# Designing a minibinder against a DsrE family protein

The target is a DsrE family protein, possibly a single domain of it. Its site is a mostly helical surface where leucines and tyrosines lie among polar and charged side chains.

Target sequence: MEHHAGKKLVVLWTSGEKITAMNMVMLYCLNSKLKGWWDEVTLLVWGASTGLLAEDGEIQTYLSTLQEAGVEVIACKKCAENLGAAEKLENLGVKVFYTGQYLTEKIQSGHKILSV

Starting binder, 71 residues: QSDREEARHLFRIAEQFYAWDGDYSPEVLKFFIRIFRKAKKRFEANGNAEAARMMQRLIDSFEREYRRLNQ

In silico complex, binder last:
Amino acid sequence: MEHHAGKKLVVLWTSGEKITAMNMVMLYCLNSKLKGWWDEVTLLVWGASTGLLAEDGEIQTYLSTLQEAGVEVIACKKCAENLGAAEKLENLGVKVFYTGQYLTEKIQSGHKILSV
Amino acid sequence: QSDREEARHLFRIAEQFYAWDGDYSPEVLKFFIRIFRKAKKRFEANGNAEAARMMQRLIDSFEREYRRLNQ
């Protein structure tokens, strides 16, 4: 495992609350990436956040802004399928797959994890 | 969402970023200028002149601030 993982962040985004998404989750992802505080920032959509991302146009504009800044956005396939949102998220450029092993491997490799 | 809604959302995102940090770095300003330019091109291609003008006003404002910070 690489010591370089200490500057790599995964933000596990579970909350479906829009004020938190706009004012903390997506703001921090964008700000920290643009200012070089992290070498890599990944936003992992897992849970109620899936529904918010799939349905809210303002959140979707923020998503596009994050992707332009180089924030990787991925989503849990099971959550997306359960909500009927998998195709919608894929059309927004979100990579949708079974993310349990992914998260485990990132934690074990020393990536920093922020859960919201 | 309509182009006009997207333009307002982009403005709010950029304004939120400034309001939280109280600081526009040259890198952040250039990033948002790029975002606004890309959106403007899409809105022009769609025939949405009003939305394109909204983007141009934001571009002009951010470019003025960028020049001020680099003096």
């Amino acid at each position: 495992m690489e010591h370089h993982a200490g500057k790599k962040l995964v933000v596990l985004w579970t909350s479906g609350e829009k004020i938190t998404a706009m004012n903390m989750v997506m703001l921090y992802c964008l700000n920290s990436k643009l200012k070089g505080w992290w070498d890599e920032v990944t936003l992992l959509v897992w849970g109620a956040s899936t529904g918010l991302l799939a349905e809210d146009g303002e959140i979707q504009t923020y998503l596009s802004t994050l992707q332009e800044a180089g924030v990787e956005v991925i989503a849990c396939k099971k959550c997306a399928e359960n909500l009927g949102a998998a195709e919608k998220l894929e059309n927004l450029g979100v990579k949708v797959f079974y993310t349990g092993q992914y998260l485990t491997e990132k934690i074990q490799s020393g990536h920093k994890i922020l859960s919201v | 969402q309509s182009d006009r809604e997207e333009a307002r959302h982009l403005f709010r995102i950029a304004e939120q970023f400034y309001a939280w940090d109280g600081d526009y770095s040259p890198e952040v300003l250039k990033f948002f200028i790029r975002i606004f330019r890309k959106a403007k091109k899409r809105f022009e291609a769609n025939g949405n002149a009003e939305a394109a003008r909204m983007m141009q006003r934001l571009i002009d404002s951010f470019e003025r601030e960028y020049r001020r910070l680099n003096q």

Every structure and binding outcome here is computed, and none comes from a measurement.

At the start, the binder's first helix runs from target Glu58 and Thr61 past target Leu27 to target Lys35. Its second helix covers target Leu34 and Glu68. Each mutant is made from, and compared with, the baseline, meaning the best design so far. Residues belong to the binder unless marked as the target's.

## Mutant 1: I35V/L69K

Q: Could you tell me whether I35V/L69K is predicted to make this a weaker binder?

A: Not weaker; the prediction is stronger, in fact. On helix 2, Val35 rests against target Glu68 as isoleucine did, with one carbon fewer. Position 69, on helix 3, has no lasting target contact as leucine or lysine. The contacts do not explain the gain, and neither substitution can claim it alone. Both enter the baseline.

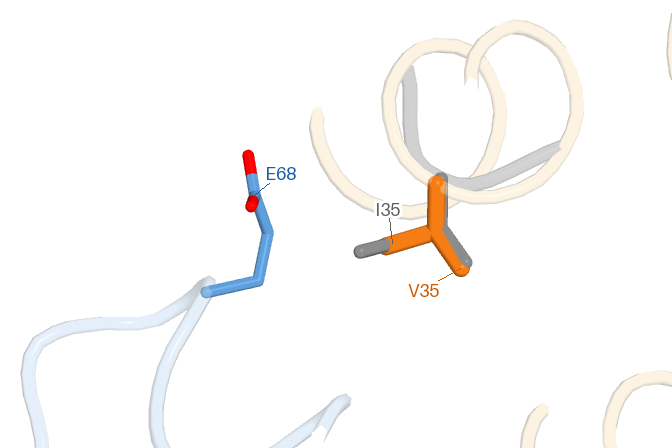
I35V beside target Glu68, with the old side chain in gray, the new one in orange and the target's residues in blue. In every panel, a dashed line is a polar contact in that particular model; the discussion ignores those that don't recur across predictions.

## Mutant 2: E27K/V28E

Q: Could E27K/V28E boost the binder's affinity for the target?

A: No, predicted binding stays about level. On helix 2, Val28 only grazes target Leu34 and Lys35, whereas Glu28 forms a salt bridge with that lysine. Position 27, previously out of contact, now brushes target Leu34. An exposed ion pair may barely repay the cost of shedding water. The baseline is unchanged.

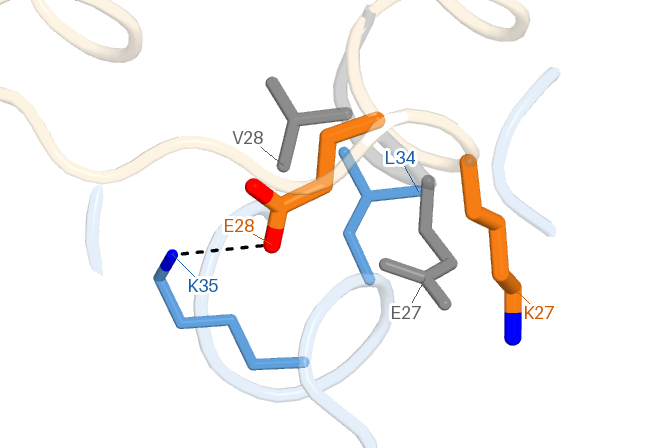
E27K/V28E with target Leu34 and Lys35.

## Mutant 3: H9L/Y24P

Q: Should I expect H9L/Y24P to boost binding?

A: No, expect a steep decline. Leu9, on helix 1, lies against target Glu58 and Thr61 as histidine did, and loop position 24 stays clear of the target. Elsewhere, Gln1 loses its hydrogen bonds to target Gly57 and Thr61, and Arg12 its salt bridge to target Glu58. New contacts from Trp20 to target Lys35 and Phe32 to target Leu34 do not compensate. Either substitution might shift how the binder sits, and neither is kept.

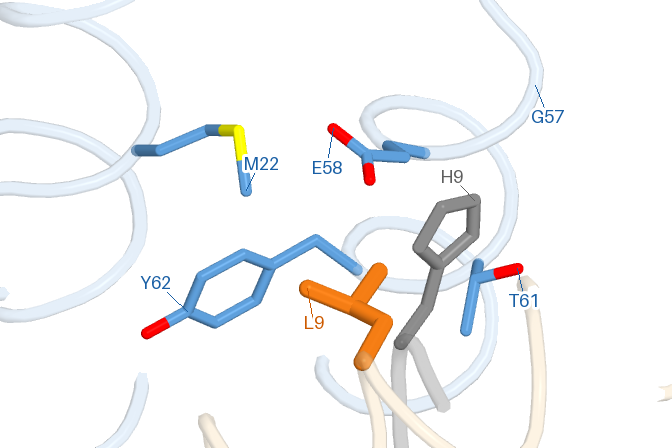
H9L with target Met22, Gly57, Glu58, Thr61 and Tyr62.

## Mutant 4: D21L/F31P

Q: Which word fits the predicted binding of D21L/F31P: stronger or weaker?

A: Weaker, by a wide margin. In the baseline, Asp21 on helix 1 pairs with target Lys35, and Phe31 nestles among target Leu30, Leu34, Thr65, Glu68 and Ala69. The mutant cannot be placed reliably on the target, so its contacts are unknown. Losing the charge, losing the ring or distorting helix 2 with proline could each contribute. The baseline stands.

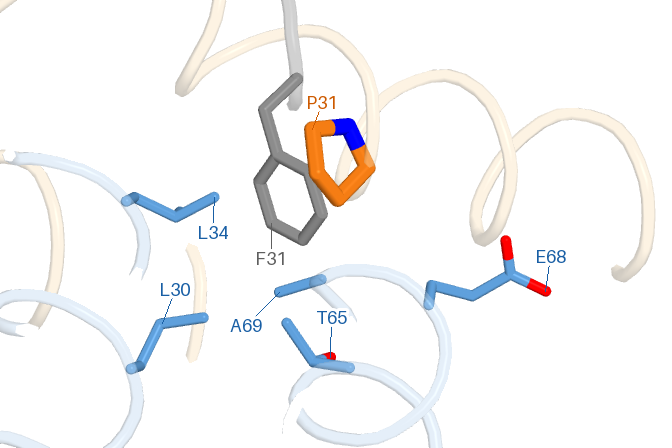
F31P with target Leu30, Leu34, Thr65, Glu68 and Ala69.

## Mutant 5: F32L

Q: If I may ask, does F32L reduce how well the binder holds onto the target?

A: Yes, the modelled hold is reduced. Phe32, on helix 2, skims target Leu30, Leu34 and Thr65, while leucine makes no consistent contact. Gln1 also loses its bond to the backbone of target Gly57. The ring may fill space at the interface or brace the binder's helices, and it stays.

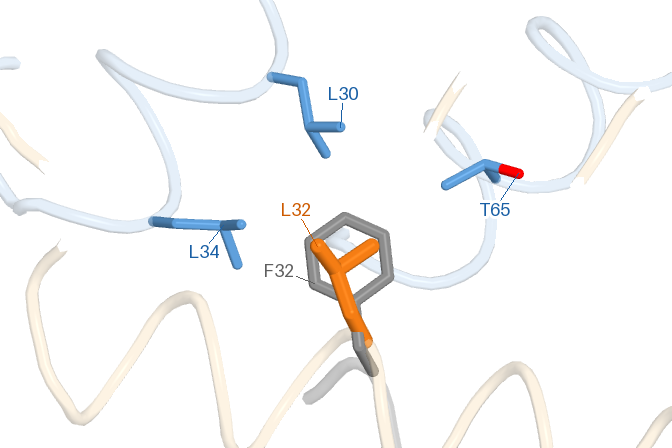
F32L with target Leu30, Leu34 and Thr65.

## Mutant 6: R34Y/V35K

Q: Gain, loss or no change from R34Y/V35K?

A: A predicted loss. On helix 2, Arg34 forms a salt bridge with target Glu68, but Tyr34 finds no steady partner. Lys35 bridges to that glutamate, where valine merely rested, and touches target Thr65. Val28 gains contact with target Lys35, while Lys38 loses packing against target Glu68 and Gln1 its bond to target Gly57. Moving the charge along by one residue apparently does not replace the original arrangement. The pair is dropped.

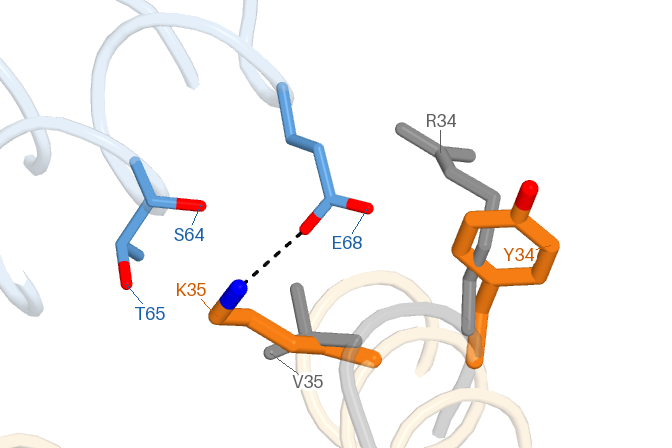
R34Y/V35K with target Ser64, Thr65 and Glu68.

## Mutant 7: V35N

Q: Might V35N make this a weaker binder of the target?

A: Yes, a weaker binder is predicted. Val35 sits against target Glu68, whereas asparagine only brushes target Thr65 and Glu68. A compact nonpolar group probably suits the glutamate's carbon stem better than a polar amide does. Valine remains.

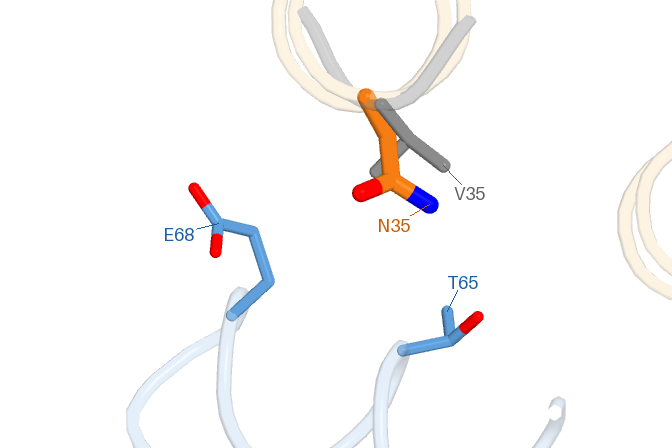
V35N with target Thr65 and Glu68.

## Mutant 8: H9L/Q16A

Q: Could H9L/Q16A raise affinity for the target?

A: No, it sharply reduces predicted binding. Gln16, on helix 1, hydrogen-bonds to the target's Met22 backbone, Asn23 and Tyr62; alanine just grazes target Leu27. Leu9 keeps histidine's contacts with target Glu58 and Thr61, and Trp20 gains target Tyr28, but Gln1 lets go of target Gly57 and Thr61. This mutant alone cannot show which loss matters more. Neither substitution is retained.

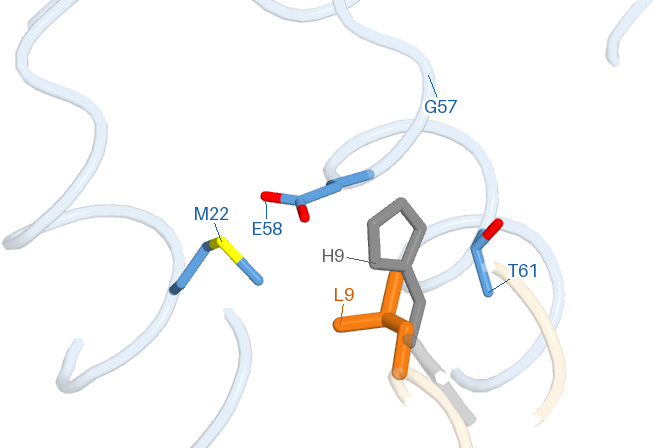
H9L with target Met22, Gly57, Glu58 and Thr61.

## Mutant 9: F17V/K30R

Q: Should I expect a boost in binding from F17V/K30R?

A: Yes, a boost is predicted. On helix 1, Phe17 touches target Leu27, Leu30, Asn31 and Leu34, and valine keeps only the middle two. However, Ile13 now reaches target Thr65, and Trp20 target Tyr28, so a smaller residue may let its neighbours settle closer. Position 30, on helix 2, has no steady target contact in either form, though an indirect contribution is possible. Both substitutions join the baseline.

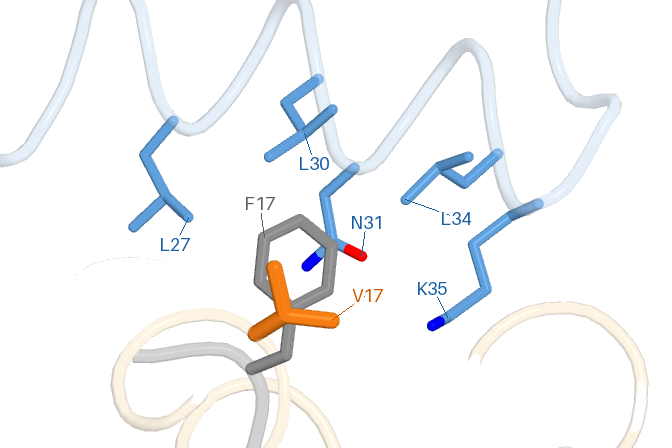
F17V with target Leu27, Leu30, Asn31, Leu34 and Lys35.

## Mutant 10: R12N/I13L

Q: Pick the word for the binding of R12N/I13L: stronger or weaker?

A: Weaker, as modelled. On helix 1, the short, neutral Asn12 gives up arginine's salt bridge to target Glu58. Leu13 keeps target Tyr62 and Thr65 but loses isoleucine's contact with target Thr61. Arg34 also loses a hydrogen bond to the backbone of target Glu68. Both charge and side-chain branching may matter. The baseline stays.

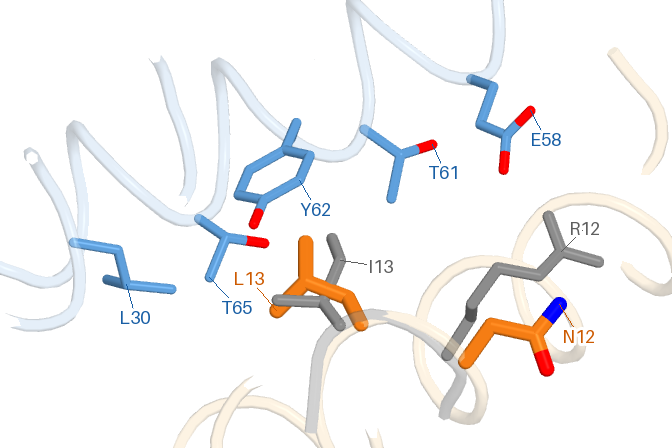
R12N/I13L with target Leu30, Glu58, Thr61, Tyr62 and Thr65.

## Mutant 11: Q16L/K38Y

Q: May I ask whether Q16L/K38Y loosens the binder's hold?

A: No, the predicted hold is essentially unaffected. Leu16 trades glutamine's hydrogen bonds for packing against target Met22, Leu27 and Tyr62. On helix 2, Tyr38 still leans on target Glu68 but lacks lysine's salt bridge, and Ile13 loses target Thr65. Nonpolar contact may offset the missing polar bonds, or those bonds may contribute little. The pair is not adopted.

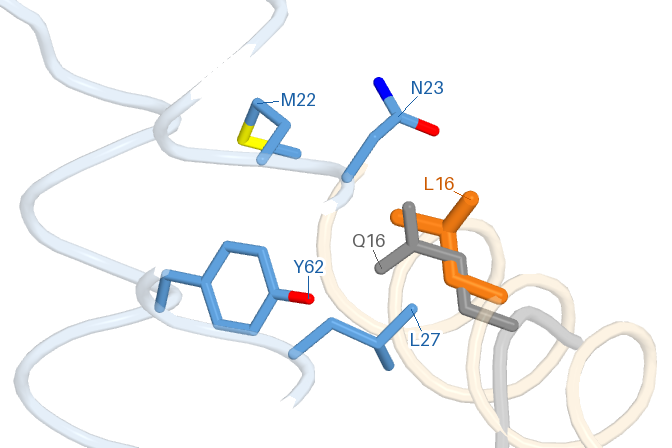
Q16L with target Met22, Asn23, Leu27 and Tyr62.

## Mutant 12: H9K/I13Y

Q: Gain, loss or no change from H9K/I13Y?

A: A large computed loss. Lys9 keeps histidine's partners, target Glu58 and Thr61. Unlike isoleucine, Tyr13 misses target Thr65, but it reaches target Met22 and hydrogen-bonds to the target backbone at Glu58 and Tyr62. Val28 gains target Lys35, while Gln1 detaches from target Gly57 and Thr61. The bulky ring or the replacement of histidine may displace the binder's N-terminal end. Both substitutions are discarded.

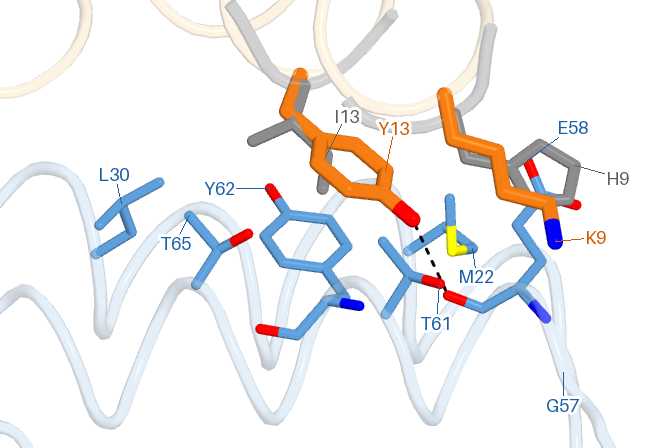
H9K/I13Y with target Met22, Leu30, Gly57, Glu58, Thr61, Tyr62 and Thr65.

## Mutant 13: V28Q

Q: Could you tell me whether V28Q makes this a weaker binder?

A: Not weaker; it is predicted to be stronger. Gln28 preserves valine's contact with target Leu34 and adds a hydrogen bond to target Asn31, the likely source of the gain. Glutamate here, in mutant 2, paired with target Lys35 instead and brought no benefit, though alongside E27K and on an earlier baseline. V28Q is carried forward.

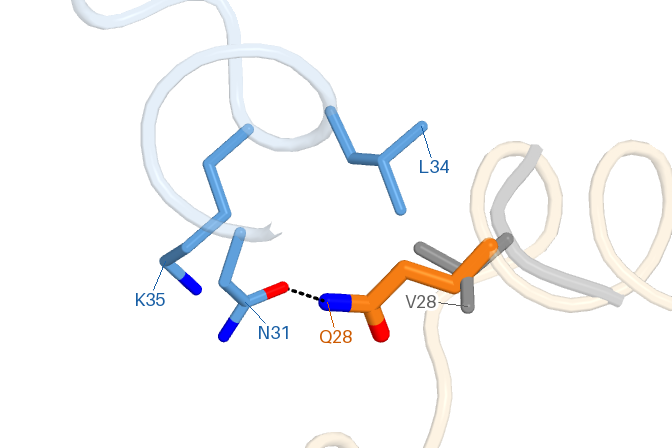
V28Q with target Asn31, Leu34 and Lys35.

## Mutant 14: H9L/W20E

Q: Could H9L/W20E boost the binder's affinity?

A: No, it is expected to reduce binding. Trp20, on helix 1, spreads across target Leu27, Tyr28, Asn31 and Trp37. Glutamate hydrogen-bonds to target Asn31 and touches target Trp37, but abandons the other two. Leu9 adds target Met22 to histidine's contacts, and Phe32 gains target Leu34, yet Gln1 loses target Gly57 and Ile13 loses target Thr61. Either substitution could be responsible, and neither is kept.

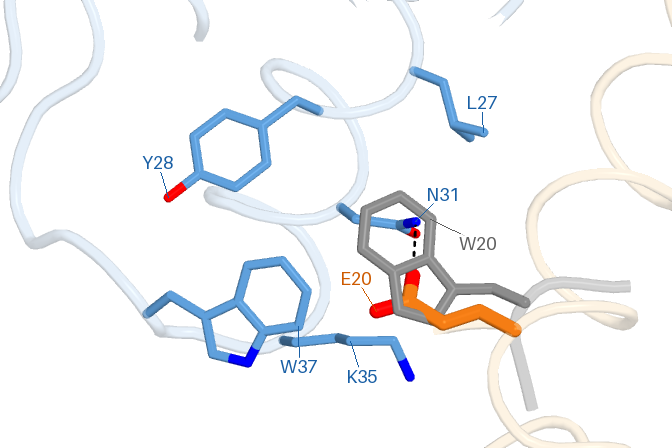
W20E with target Leu27, Tyr28, Asn31, Lys35 and Trp37.

## Mutant 15: Q16A/R53A

Q: Should I expect Q16A/R53A to boost binding?

A: No, expect little change. Ala16 keeps contact with target Leu27 but loses all of glutamine's hydrogen bonds. Position 53, on helix 3, has no steady target contact before or after. Those bonds therefore look dispensable, which points to H9L as the likelier problem in mutant 8, although the baselines differ. Neither substitution is carried forward.

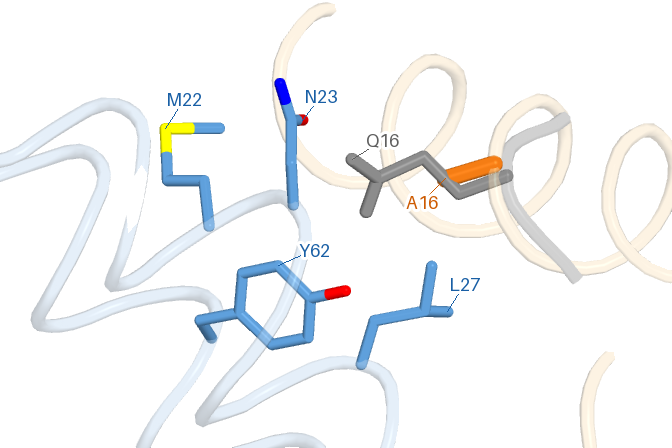
Q16A with target Met22, Asn23, Leu27 and Tyr62.

## Mutant 16: F31S

Q: Which word describes binding with F31S: stronger or weaker?

A: Weaker, by prediction. Phe31 spans target Leu30, Leu34, Thr65, Glu68 and Ala69, while serine reaches only target Leu34. Phe32 and Val35 pick up target Thr65 as Ile13 loses it. A small polar side chain probably leaves this largely nonpolar patch poorly covered. Phenylalanine stays.

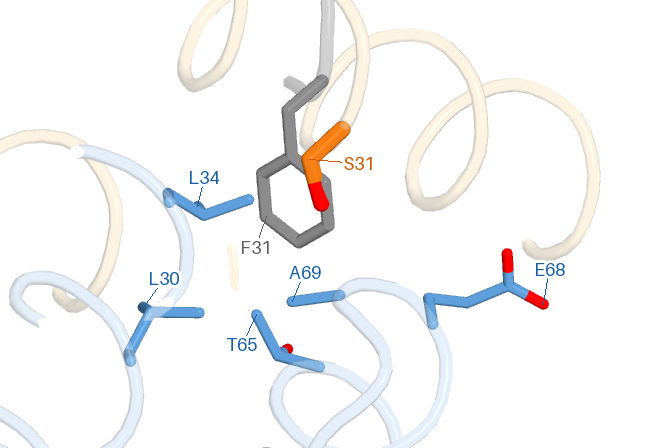
F31S with target Leu30, Leu34, Thr65, Glu68 and Ala69.

## The final design

The best design is mutant 13, which carries F17V/V28Q/K30R/I35V/L69K. It is predicted to bind far better than the starting binder, and its interface is modelled with confidence.

Final sequence: QSDREEARHLFRIAEQVYAWDGDYSPEQLRFFIRVFRKAKKRFEANGNAEAARMMQRLIDSFEREYRRKNQ

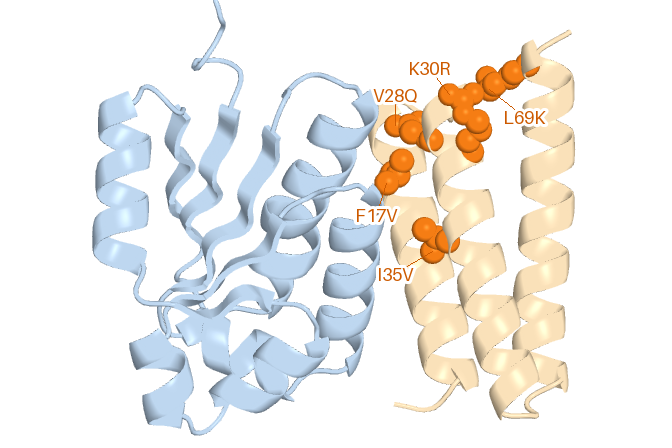
The whole final complex, with the target in pale blue, the binder in pale orange and the side chains that differ from the start as orange spheres.

## What this target wants from a binder

On helix 2, the predictions favor aromatic Phe31 over the patch around target Leu30 and Leu34, with Phe32 beside it. They also favor a neutral amide at position 28 to reach target Asn31, and a small nonpolar residue at 35 against target Glu68. Single substitutions support each choice.

Evidence from paired substitutions is less certain. On helix 1, it favors His9 and Ile13 near target Thr61, a compact valine at 17, and broad Trp20 across target Leu27, Tyr28 and Trp37. It also favors complementary charges: Arg12 for target Glu58, Arg34 for target Glu68 and, more tentatively, Asp21 for target Lys35. Positions 16 and 38 appear more tolerant.

The predictions argue against proline within helix 2, small polar residues at 31 or 35, and changes that loosen Gln1 from target Gly57, a loss seen only in mutants with weaker modelled binding. An added salt bridge or hydrogen bond is not enough in itself, and looks most promising when the surrounding packing survives.